# Mutating a Minibinder Step by Step against a Blue Copper Domain Protein

The target is a blue (type 1) copper domain-containing protein from Chloroflexota.

Target sequence: MATFEERVSPQTTRRRLVCGAGITMASLGVLPLLQACGDGKARVSDDGNRVIEMNDQMQFAPAHLTIRVGQTVTWRNAGAMVHTSTCDPASAQRREHAVFPDEAKPWDSGLIRKGESWSRSFDIPGEYTYFCIPHEAGGMIGSLSVEE

Starting binder, a 68-residue minibinder: DEEKLKRYKRKDKLFQRMLDALEKKKKKYTKKKARKILKLILDLFRELIDEGKSEEWFEKKFDEIMNQ

A model of the two together, with the target as the first chain:
């Protein structure tokens, strides 16, 4: 089971934080702070880059990630299964698994083996849905929201 | 549910062995041919998962691809 259940409402501000840190309302505003697994969010690299892990449960972790325009996402294979990060309708068994904004381009990482990583920067705001080619039928689907 | 996941994982291990075999021969191919073969193997794996084909069928089809 993915342990990135969270939750508390996101309260994004102009910060780069993934989830609602720094809500100072103190009243009901101690809401939601959900983090993947232990903390409810993707691992952050040195420059605020986001890490999505791919595992032997055929999951992207987190399955849904919100980032800002210009940020880089790194997919890292934390397991032994071979994975891809693919947003390409020509490769999808179902069209709803490969969705991206009109101005954006499709992608396909190729094979990402145990311990390997692949990265992509996102400059076009909008909603993306992507999948793992060998594990699409197993439900290995992810999504990104890219905000301005 | 658990049994379904075990069957999927067994088929996935077979798939990984086929990818390893391709990797050993990959240096003998052009980049274009290697990508074509990889796509064929991926398509076969999807059939193995979706169509209820046997693992023996999958191995036979893989051998046919690699001997071309």

Every structure and every binding outcome described here comes from a structure prediction model, and none has been measured.

## 1. L42K

Note on L42K: predicted binding goes down, and by a wide margin. The working design stays as it is.

Leu42 sits on helix 2 of the binder, where it rests against the target's Ile133. Lys42 still touches Ile133 and adds a hydrogen bond to the backbone of the target's Ser91 and a salt bridge with its Glu136. The whole pose shifts, and the binder's Asp12 loses its hydrogen bond to the target's His135. A likely reason is that a charged side chain is a poor replacement for a greasy one beside Ile133, and the new polar contacts do not make up for it.

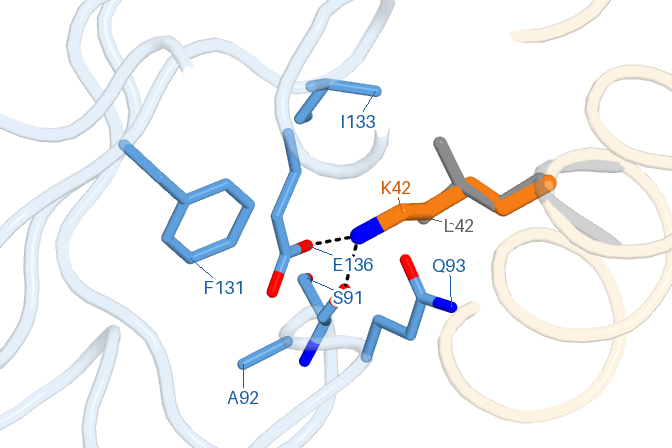
Close-up of L42K on the binder, with the target's Ser91, Ala92, Gln93, Phe131, Ile133 and Glu136. Throughout, dashed lines are the polar contacts of just the one model drawn; a bond that most other predictions lack is treated as absent in the text.

## 2. R46E

Versus the working design, R46E is predicted to bind about equally well. It is not carried forward.

Arg46, one turn further along helix 2, makes hydrogen bonds to the backbone of the target's Ser91 and Ile133, lies against Gln93 and Ile133, and forms a salt bridge with Glu136. Glu46 gives all of that up and touches only the target's Ala137. Elsewhere, the binder's Leu5 gains contact with the target's Met58, and its Arg35 with Ala90. These small gains may offset the loss, though the contacts alone cannot prove it.

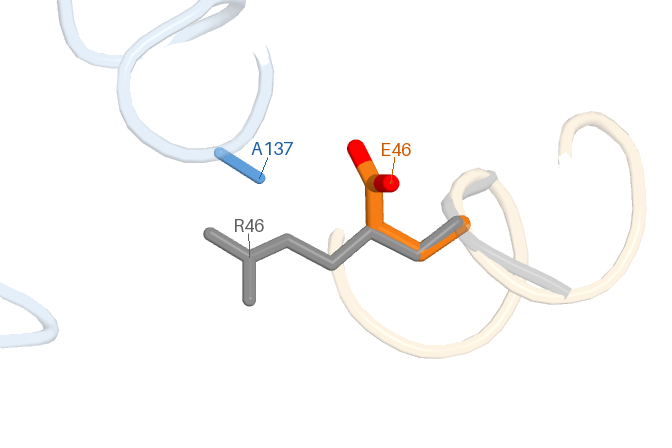
Close-up of R46E on the binder, with the target's Ala137.

## 3. D12E, F15M, R46K and D50R

If the binder is given D12E, F15M, R46K and D50R together, it will likely bind the target worse. The working design is unchanged.

On helix 1, Glu12 keeps the hydrogen bond to the target's His135 but leaves Met81, while Met15 stays against Pro134 as Phe15 did. On helix 2, Lys46 bonds to Ser91 and pairs with the target's Asp108 instead of Glu136. Arg50 reaches the backbone of Ala90 and Ala92, where Asp50 had made only marginal contact with the target. The pose moves, and the binder's Tyr8 loses Met58 and Gly138. That loss may matter, but with four mutations at once no single one can be blamed.

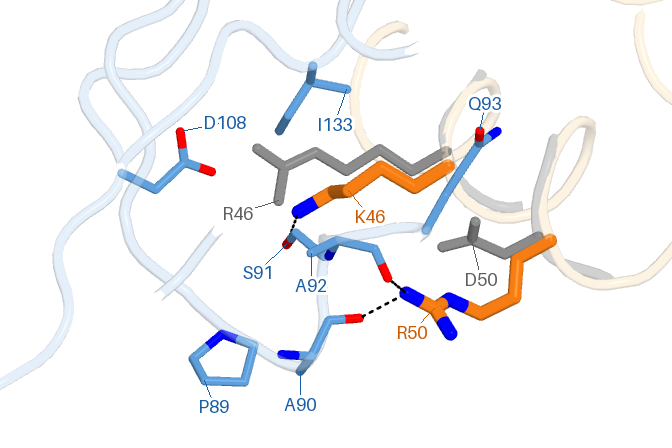
Close-up of R46K and D50R on the binder, with the target's Pro89, Ala90, Ser91, Ala92, Gln93, Asp108 and Ile133.

## 4. L5R, K9Y, D20N and L38F

Against the working design, L5R, K9Y, D20N and L38F together are predicted to leave the binder a much poorer binder. None is kept.

Three of these sit on helix 1. Arg5 lies on the target's Gln57, which Leu5 had only grazed. Tyr9 keeps Lys9's contact with Met81 and adds Asp56. Asn20 has a hydrogen bond to the target's Arg113 where Asp20 had a salt bridge. On helix 2, Phe38 stays on Leu111, as Leu38 did. One plausible cost is at position 20, since asparagine has no negative charge to offer Arg113, but the set does not isolate it.

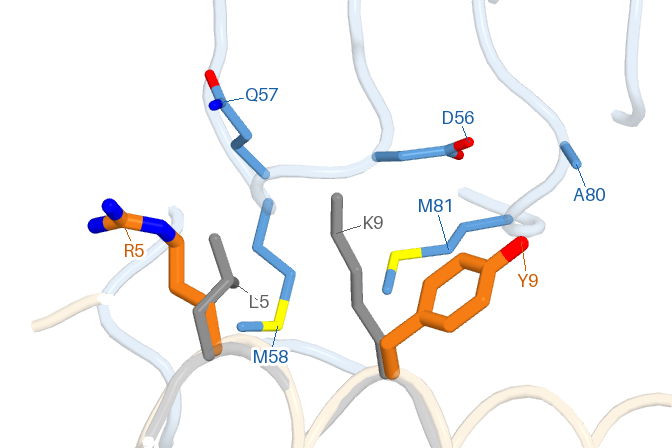
Close-up of K9Y and L5R on the binder, with the target's Asp56, Gln57, Met58, Ala80 and Met81.

## 5. D12E

The D12E variant looks like a worse binder than the working design, according to the model. The aspartate stays.

This is one member of the third trial's set, now tested alone. Asp12 lies against the target's Met81 and hydrogen-bonds to His135, and Glu12 does both as well. The differences appear next door: the binder's Tyr8 loses the target's His135 and Gly138, and its Lys9 loses Met81. Glutamate carries the same charge on a longer side chain, so the extra length probably disturbs the neighbors. The mutation may also account for part of the earlier set's decline.

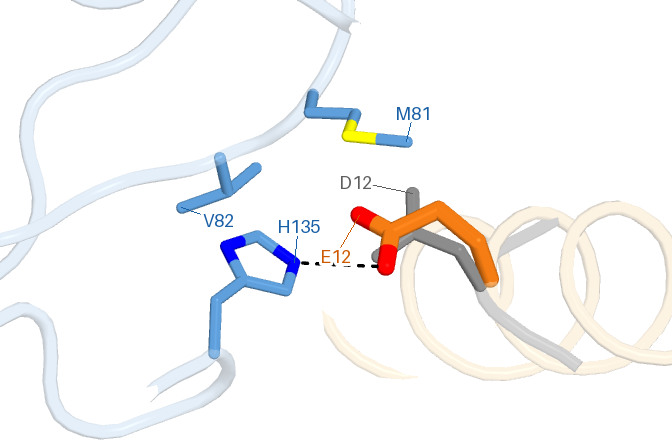
Close-up of D12E on the binder, with the target's Met81, Val82 and His135.

## 6. D12A, F15V, L19Q and F45E

Note on D12A, F15V, L19Q and F45E: predicted binding goes down steeply. The working design carries on without them.

Before the change, Asp12 holds the target's Met81 and His135, Phe15 and Phe45 both lie on Pro134, and Leu19 covers Val82 and Leu111. With all four replaced, the model no longer settles on a way for the binder to sit, so there are no new contacts to read. The set removes greasy surface at three positions, which probably weakens the grip on this largely nonpolar patch. How much each mutation contributes is unknown.

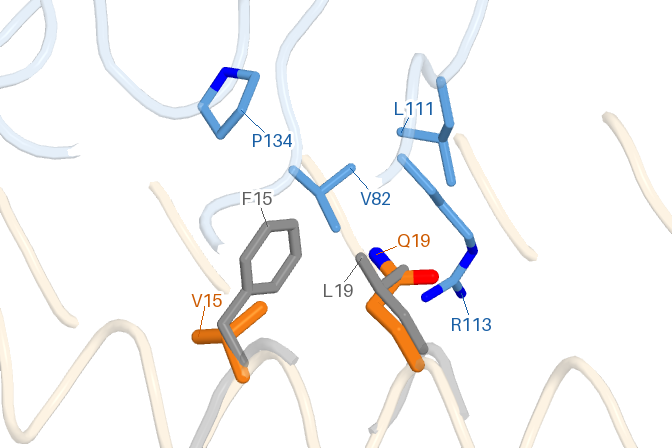
Close-up of L19Q and F15V on the binder, with the target's Val82, Leu111, Arg113 and Pro134.

## 7. D50Y

Versus the working design, D50Y is predicted to bind worse. Asp50 is retained.

Asp50, on helix 2, has only slight contact with the target's Gln93 and Ala137. Tyr50 lies firmly on both and adds a hydrogen bond to the backbone of Ala137. Meanwhile the binder's Arg46 loses Gln93, the backbone of Ile133 and the salt bridge with Glu136. Those losses are not a sufficient explanation, because R46E gives up the same contacts at no clear predicted cost. The contacts leave this result unexplained, and they show that a new contact is not always a gain.

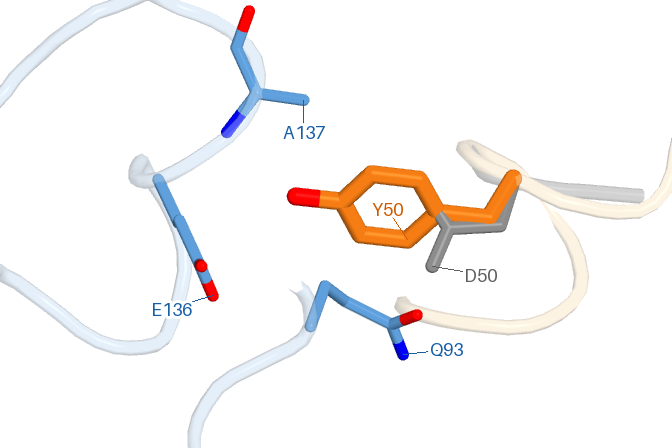
Close-up of D50Y on the binder, with the target's Gln93, Glu136 and Ala137.

## 8. L5W

If the binder is given L5W, it will likely bind the target about as well as before. The mutation is not adopted.

Leu5, near the start of helix 1, only skims the target's Gln57 and Met58, while Trp5 lies squarely on both. Around it, the binder's Gln16 gains Met81 and a hydrogen bond to the backbone of Val82, while its Asp12 loses contact with Met81. The larger aromatic ring covers more of the target, yet this edge of the interface seems to repay the added bulk very little.

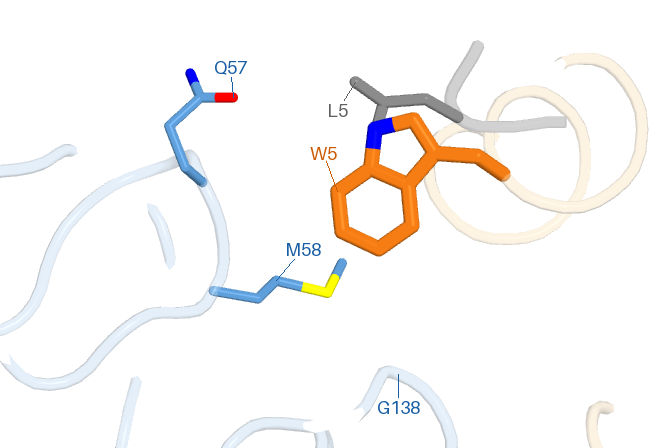
Close-up of L5W on the binder, with the target's Gln57, Met58 and Gly138.

## 9. L19F

Against the working design, L19F is predicted to leave the binder a better binder. It is carried forward, and Phe19 is now part of the working design.

Leu19, in the middle of helix 1, rests on the target's Val82 and Leu111. Phe19 keeps Leu111, gives up Val82 and picks up Ile133. The pose shifts with it: the binder's Lys39 gains a hydrogen bond to the backbone of Ala92, while Asp12 loses its bond to His135 and Phe45 moves off Pro134. A broad aromatic ring suits a greasy spot like this one, which is the likeliest reason for the gain, although the shift may also contribute.

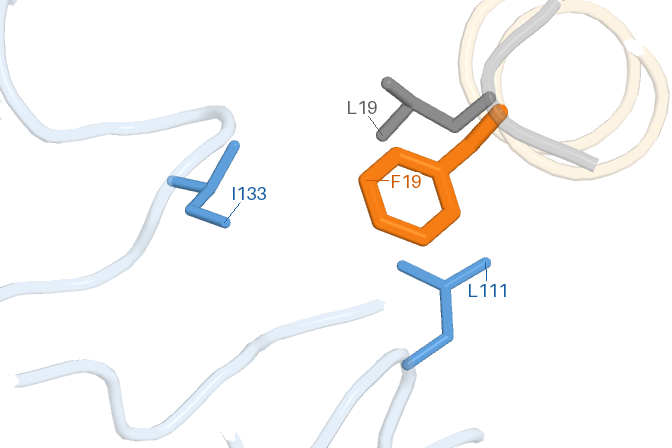
Close-up of L19F on the binder, with the target's Leu111 and Ile133.

## 10. Y8W, F15Y, Q16W and D20N

The variant with Y8W, F15Y, Q16W and D20N looks like a much worse binder than the working design, by the model's reckoning. All four are dropped.

All lie on helix 1. Tyr8 touches the target's Met58, His135 and Gly138, Phe15 lies on Pro134, Gln16 on Val82, and Asp20 pairs with Arg113. After the change, the binder has no clearly predicted placement. Two added tryptophans bring considerable bulk to one face of a helix, so crowding is a fair guess, but the mutations cannot be separated.

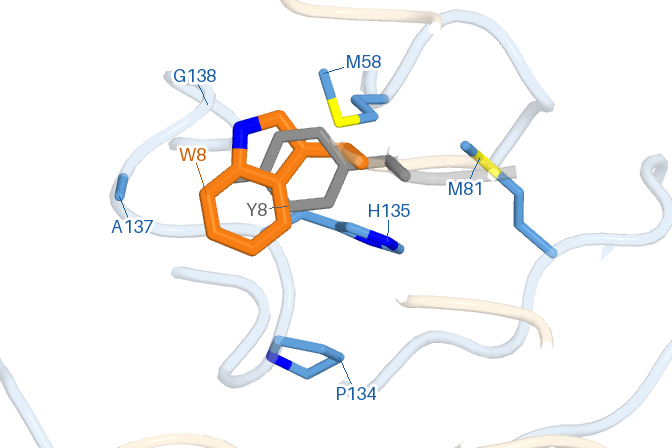
Close-up of Y8W on the binder, with the target's Met58, Met81, Pro134, His135, Ala137 and Gly138.

## 11. F45N

Note on F45N: predicted binding goes down heavily. Phe45 stays.

In the current pose Phe45, on helix 2, is only just within reach of the target's Pro134, and Asn45 is no closer. The one recorded loss is the hydrogen bond from the binder's Lys39 to the backbone of the target's Ala92. So large a drop is hard to explain from contacts with the target. Asparagine is polar where phenylalanine is greasy, so the ring may be helping to hold the binder's own helices together.

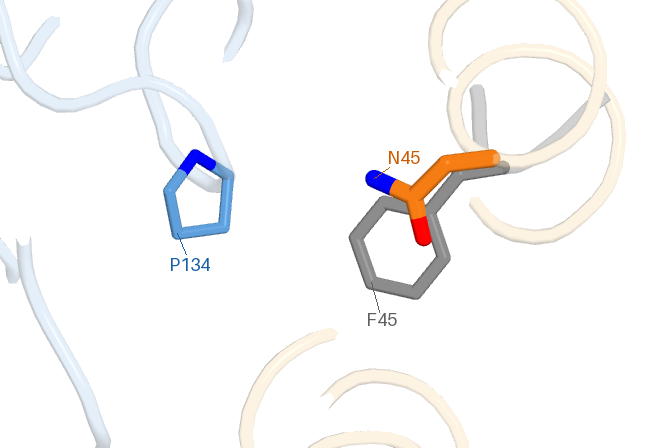
Close-up of F45N on the binder, with the target's Pro134.

## 12. R46E

Versus the working design, R46E is again predicted to bind about equally well. Arginine remains in place.

This repeats an earlier mutation in a new setting, because the pose has changed since Phe19 came in. Arg46 now touches only the target's Ala137. Glu46 keeps that contact and adds a hydrogen bond to Gln93. Reversing the charge makes no clear difference in either setting, which suggests that charge at this position matters little.

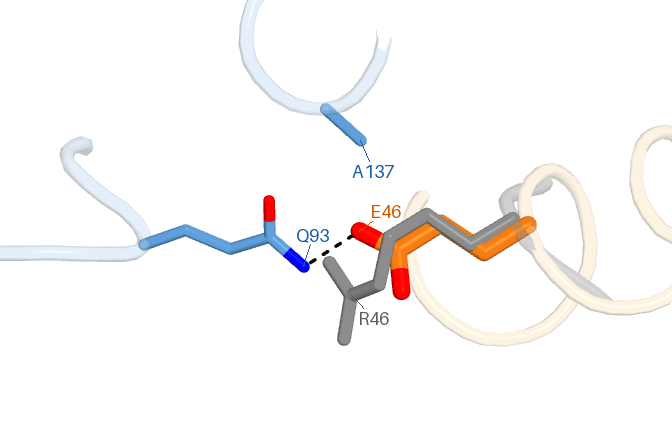
Close-up of R46E on the binder, with the target's Gln93 and Ala137.

## 13. D12Y

If the binder is given D12Y, it will likely bind the target far worse. Asp12 is kept.

In the working design Asp12 lies on the target's Met81 and hydrogen-bonds to the backbone of Val82. With Tyr12, the model cannot place the binder with any assurance. Tyrosine is much larger and lacks the negative charge. Since the slightly longer glutamate is also predicted to do worse here, limited room is a reasonable inference.

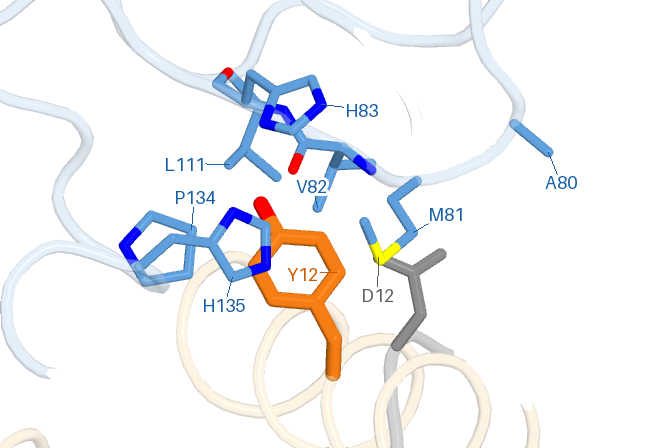
Close-up of D12Y on the binder, with the target's Ala80, Met81, Val82, His83, Leu111, Pro134 and His135.

## 14. F19Y

Against the working design, F19Y is predicted to leave the binder a better binder. It is carried forward, so position 19 is now tyrosine.

Phe19 lies on the target's Leu111 and Ile133. Tyr19 keeps Leu111 but loses Ile133, and the binder's Lys39 loses its hydrogen bond to the backbone of Ala92. The contact list therefore shrinks while the prediction improves, and it does not explain why. Tyrosine keeps the aromatic ring and adds a polar hydroxyl, which may suit a position that is not fully buried.

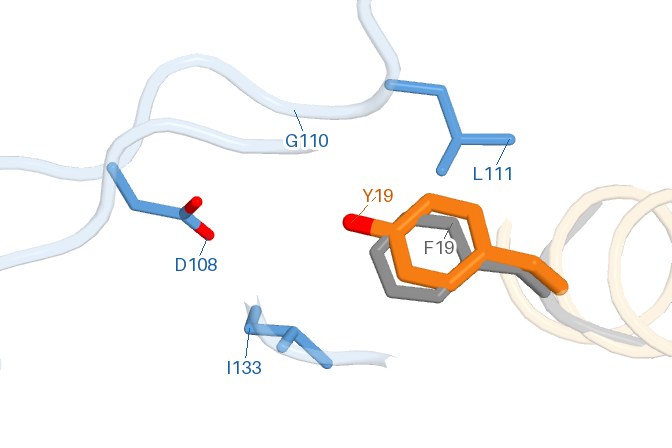
Close-up of F19Y on the binder, with the target's Asp108, Gly110, Leu111 and Ile133.

## 15. W57H

The W57H variant looks like neither a better nor a worse binder than the working design, as far as the model can tell. It is not carried forward.

Trp57 is on helix 3, away from the interface, and neither it nor His57 has a lasting contact with the target. A swap this far from the target would be expected to have little direct effect on binding.

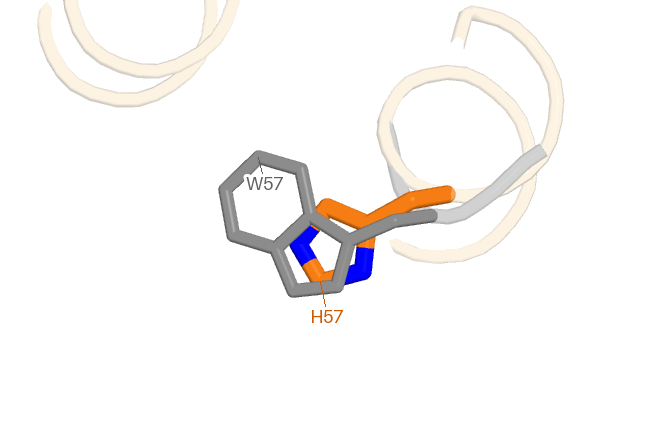
Close-up of W57H on the binder, with no target residue near enough to appear.

## 16. L5M, E51S, S54G and W57H

Note on L5M, E51S, S54G and W57H: predicted binding goes up. All four are carried forward into the working design.

Only position 5 meets the target. Leu5 lies on Gln57 and Met58, and Met5 does the same. Position 51 at the end of helix 2, position 54 in the following loop and position 57 on helix 3 have no lasting target contact before or after. The contacts therefore do not explain the gain. W57H alone made no clear difference, so the benefit may lie in the other three or in the combination.

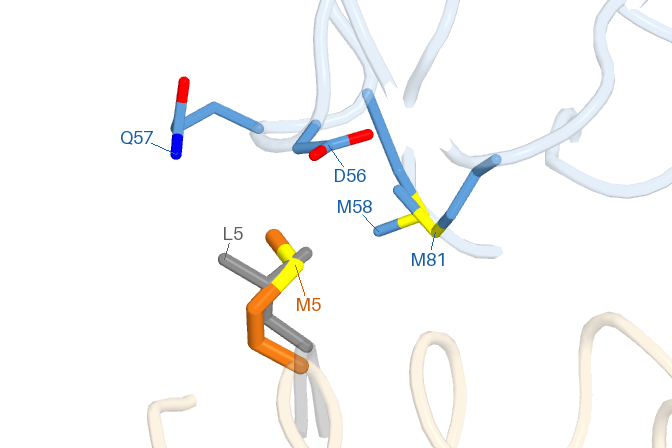
Close-up of L5M on the binder, with the target's Asp56, Gln57, Met58 and Met81.

## 17. Y8F, F15L, L22E and K26P

Versus the working design, Y8F, F15L, L22E and K26P together are predicted to bind far worse. None is kept.

Tyr8 touches the target's Met58, His135 and Gly138 and hydrogen-bonds to the backbone of Gly138, a bond phenylalanine cannot make with its side chain. Phe15 lies on Val82 and Pro134. Leu22 and Lys26 have no steady target contact. The new binder has no dependable predicted pose. Proline tends to break helices, so K26P is a natural suspect within helix 1, but the set does not single it out.

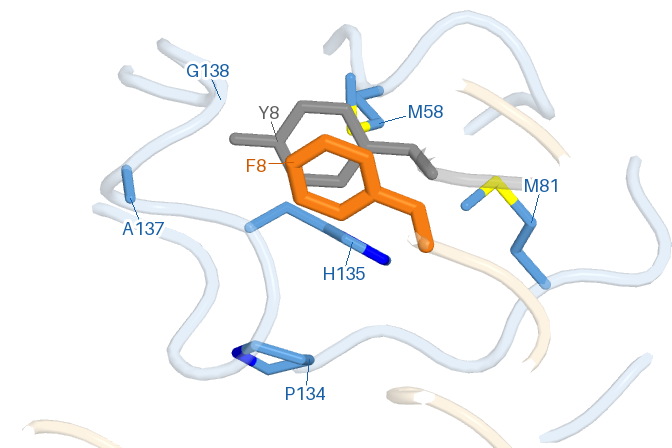
Close-up of Y8F on the binder, with the target's Met58, Met81, Pro134, His135, Ala137 and Gly138.

## 18. I49G

If the binder is given I49G, it will likely bind the target far worse. Ile49 stays.

Neither Ile49 nor Gly49, on helix 2, has a steady contact with the target, yet the pose shifts. The binder's Tyr8 loses His135 and its Arg35 loses Ala90, while Arg46 regains a salt bridge with Glu136. Glycine makes helices more flexible and has no greasy side chain, so the damage is probably to the binder's own fold.

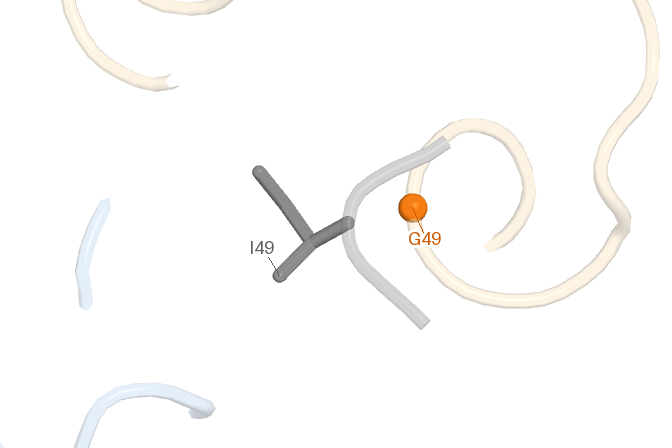
Close-up of I49G on the binder, with no target residue near enough to appear.

## The final design

The best design overall is the one from trial 16, which carries L5M, L19Y, E51S, S54G and W57H relative to the start. It is predicted to bind far better than the starting binder.

Final binder sequence: DEEKMKRYKRKDKLFQRMYDALEKKKKKYTKKKARKILKLILDLFRELIDSGKGEEHFEKKFDEIMNQ

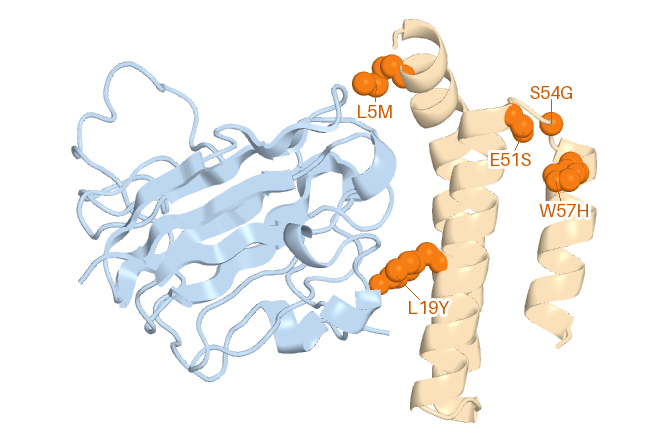
The whole final complex, with the target in pale blue, the binder in pale orange and the side chains that differ from the start as orange spheres.

## What this target wants from a binder

The predictions favor a binder whose first helix carries most of the interface, with the second helix in support. Position 19, against the target's Leu111, has the clearest preference: an aromatic side chain, with phenylalanine ahead of leucine and tyrosine ahead of phenylalanine. Position 12, beside Met81 and Val82, favors the short, acidic aspartate, as both glutamate and tyrosine do worse there.

On helix 2, the predictions favor a greasy leucine at position 42 against Ile133, and phenylalanine at position 45 near Pro134. Lysine at the first and asparagine at the second are both costly. Position 46 accepts either arginine or glutamate. Position 50 is better left as aspartate than filled with tyrosine, even though tyrosine touches more of the target.

Other positions are less certain. Position 5, over Gln57 and Met58, tolerates leucine or tryptophan, and methionine appears there only within a winning set. Tyr8, Phe15, Gln16 and Asp20 all touch the target in the final design, Asp20 through a salt bridge with Arg113. Their replacements were tried only in sets that did worse, so keeping them is prudent rather than proven.

Finally, the predictions warn against judging a mutation by its contacts alone. I49G is harmful without touching the target, and F19Y helps while losing contacts. A binder for this surface appears to need sound helices as much as well-chosen side chains at the interface.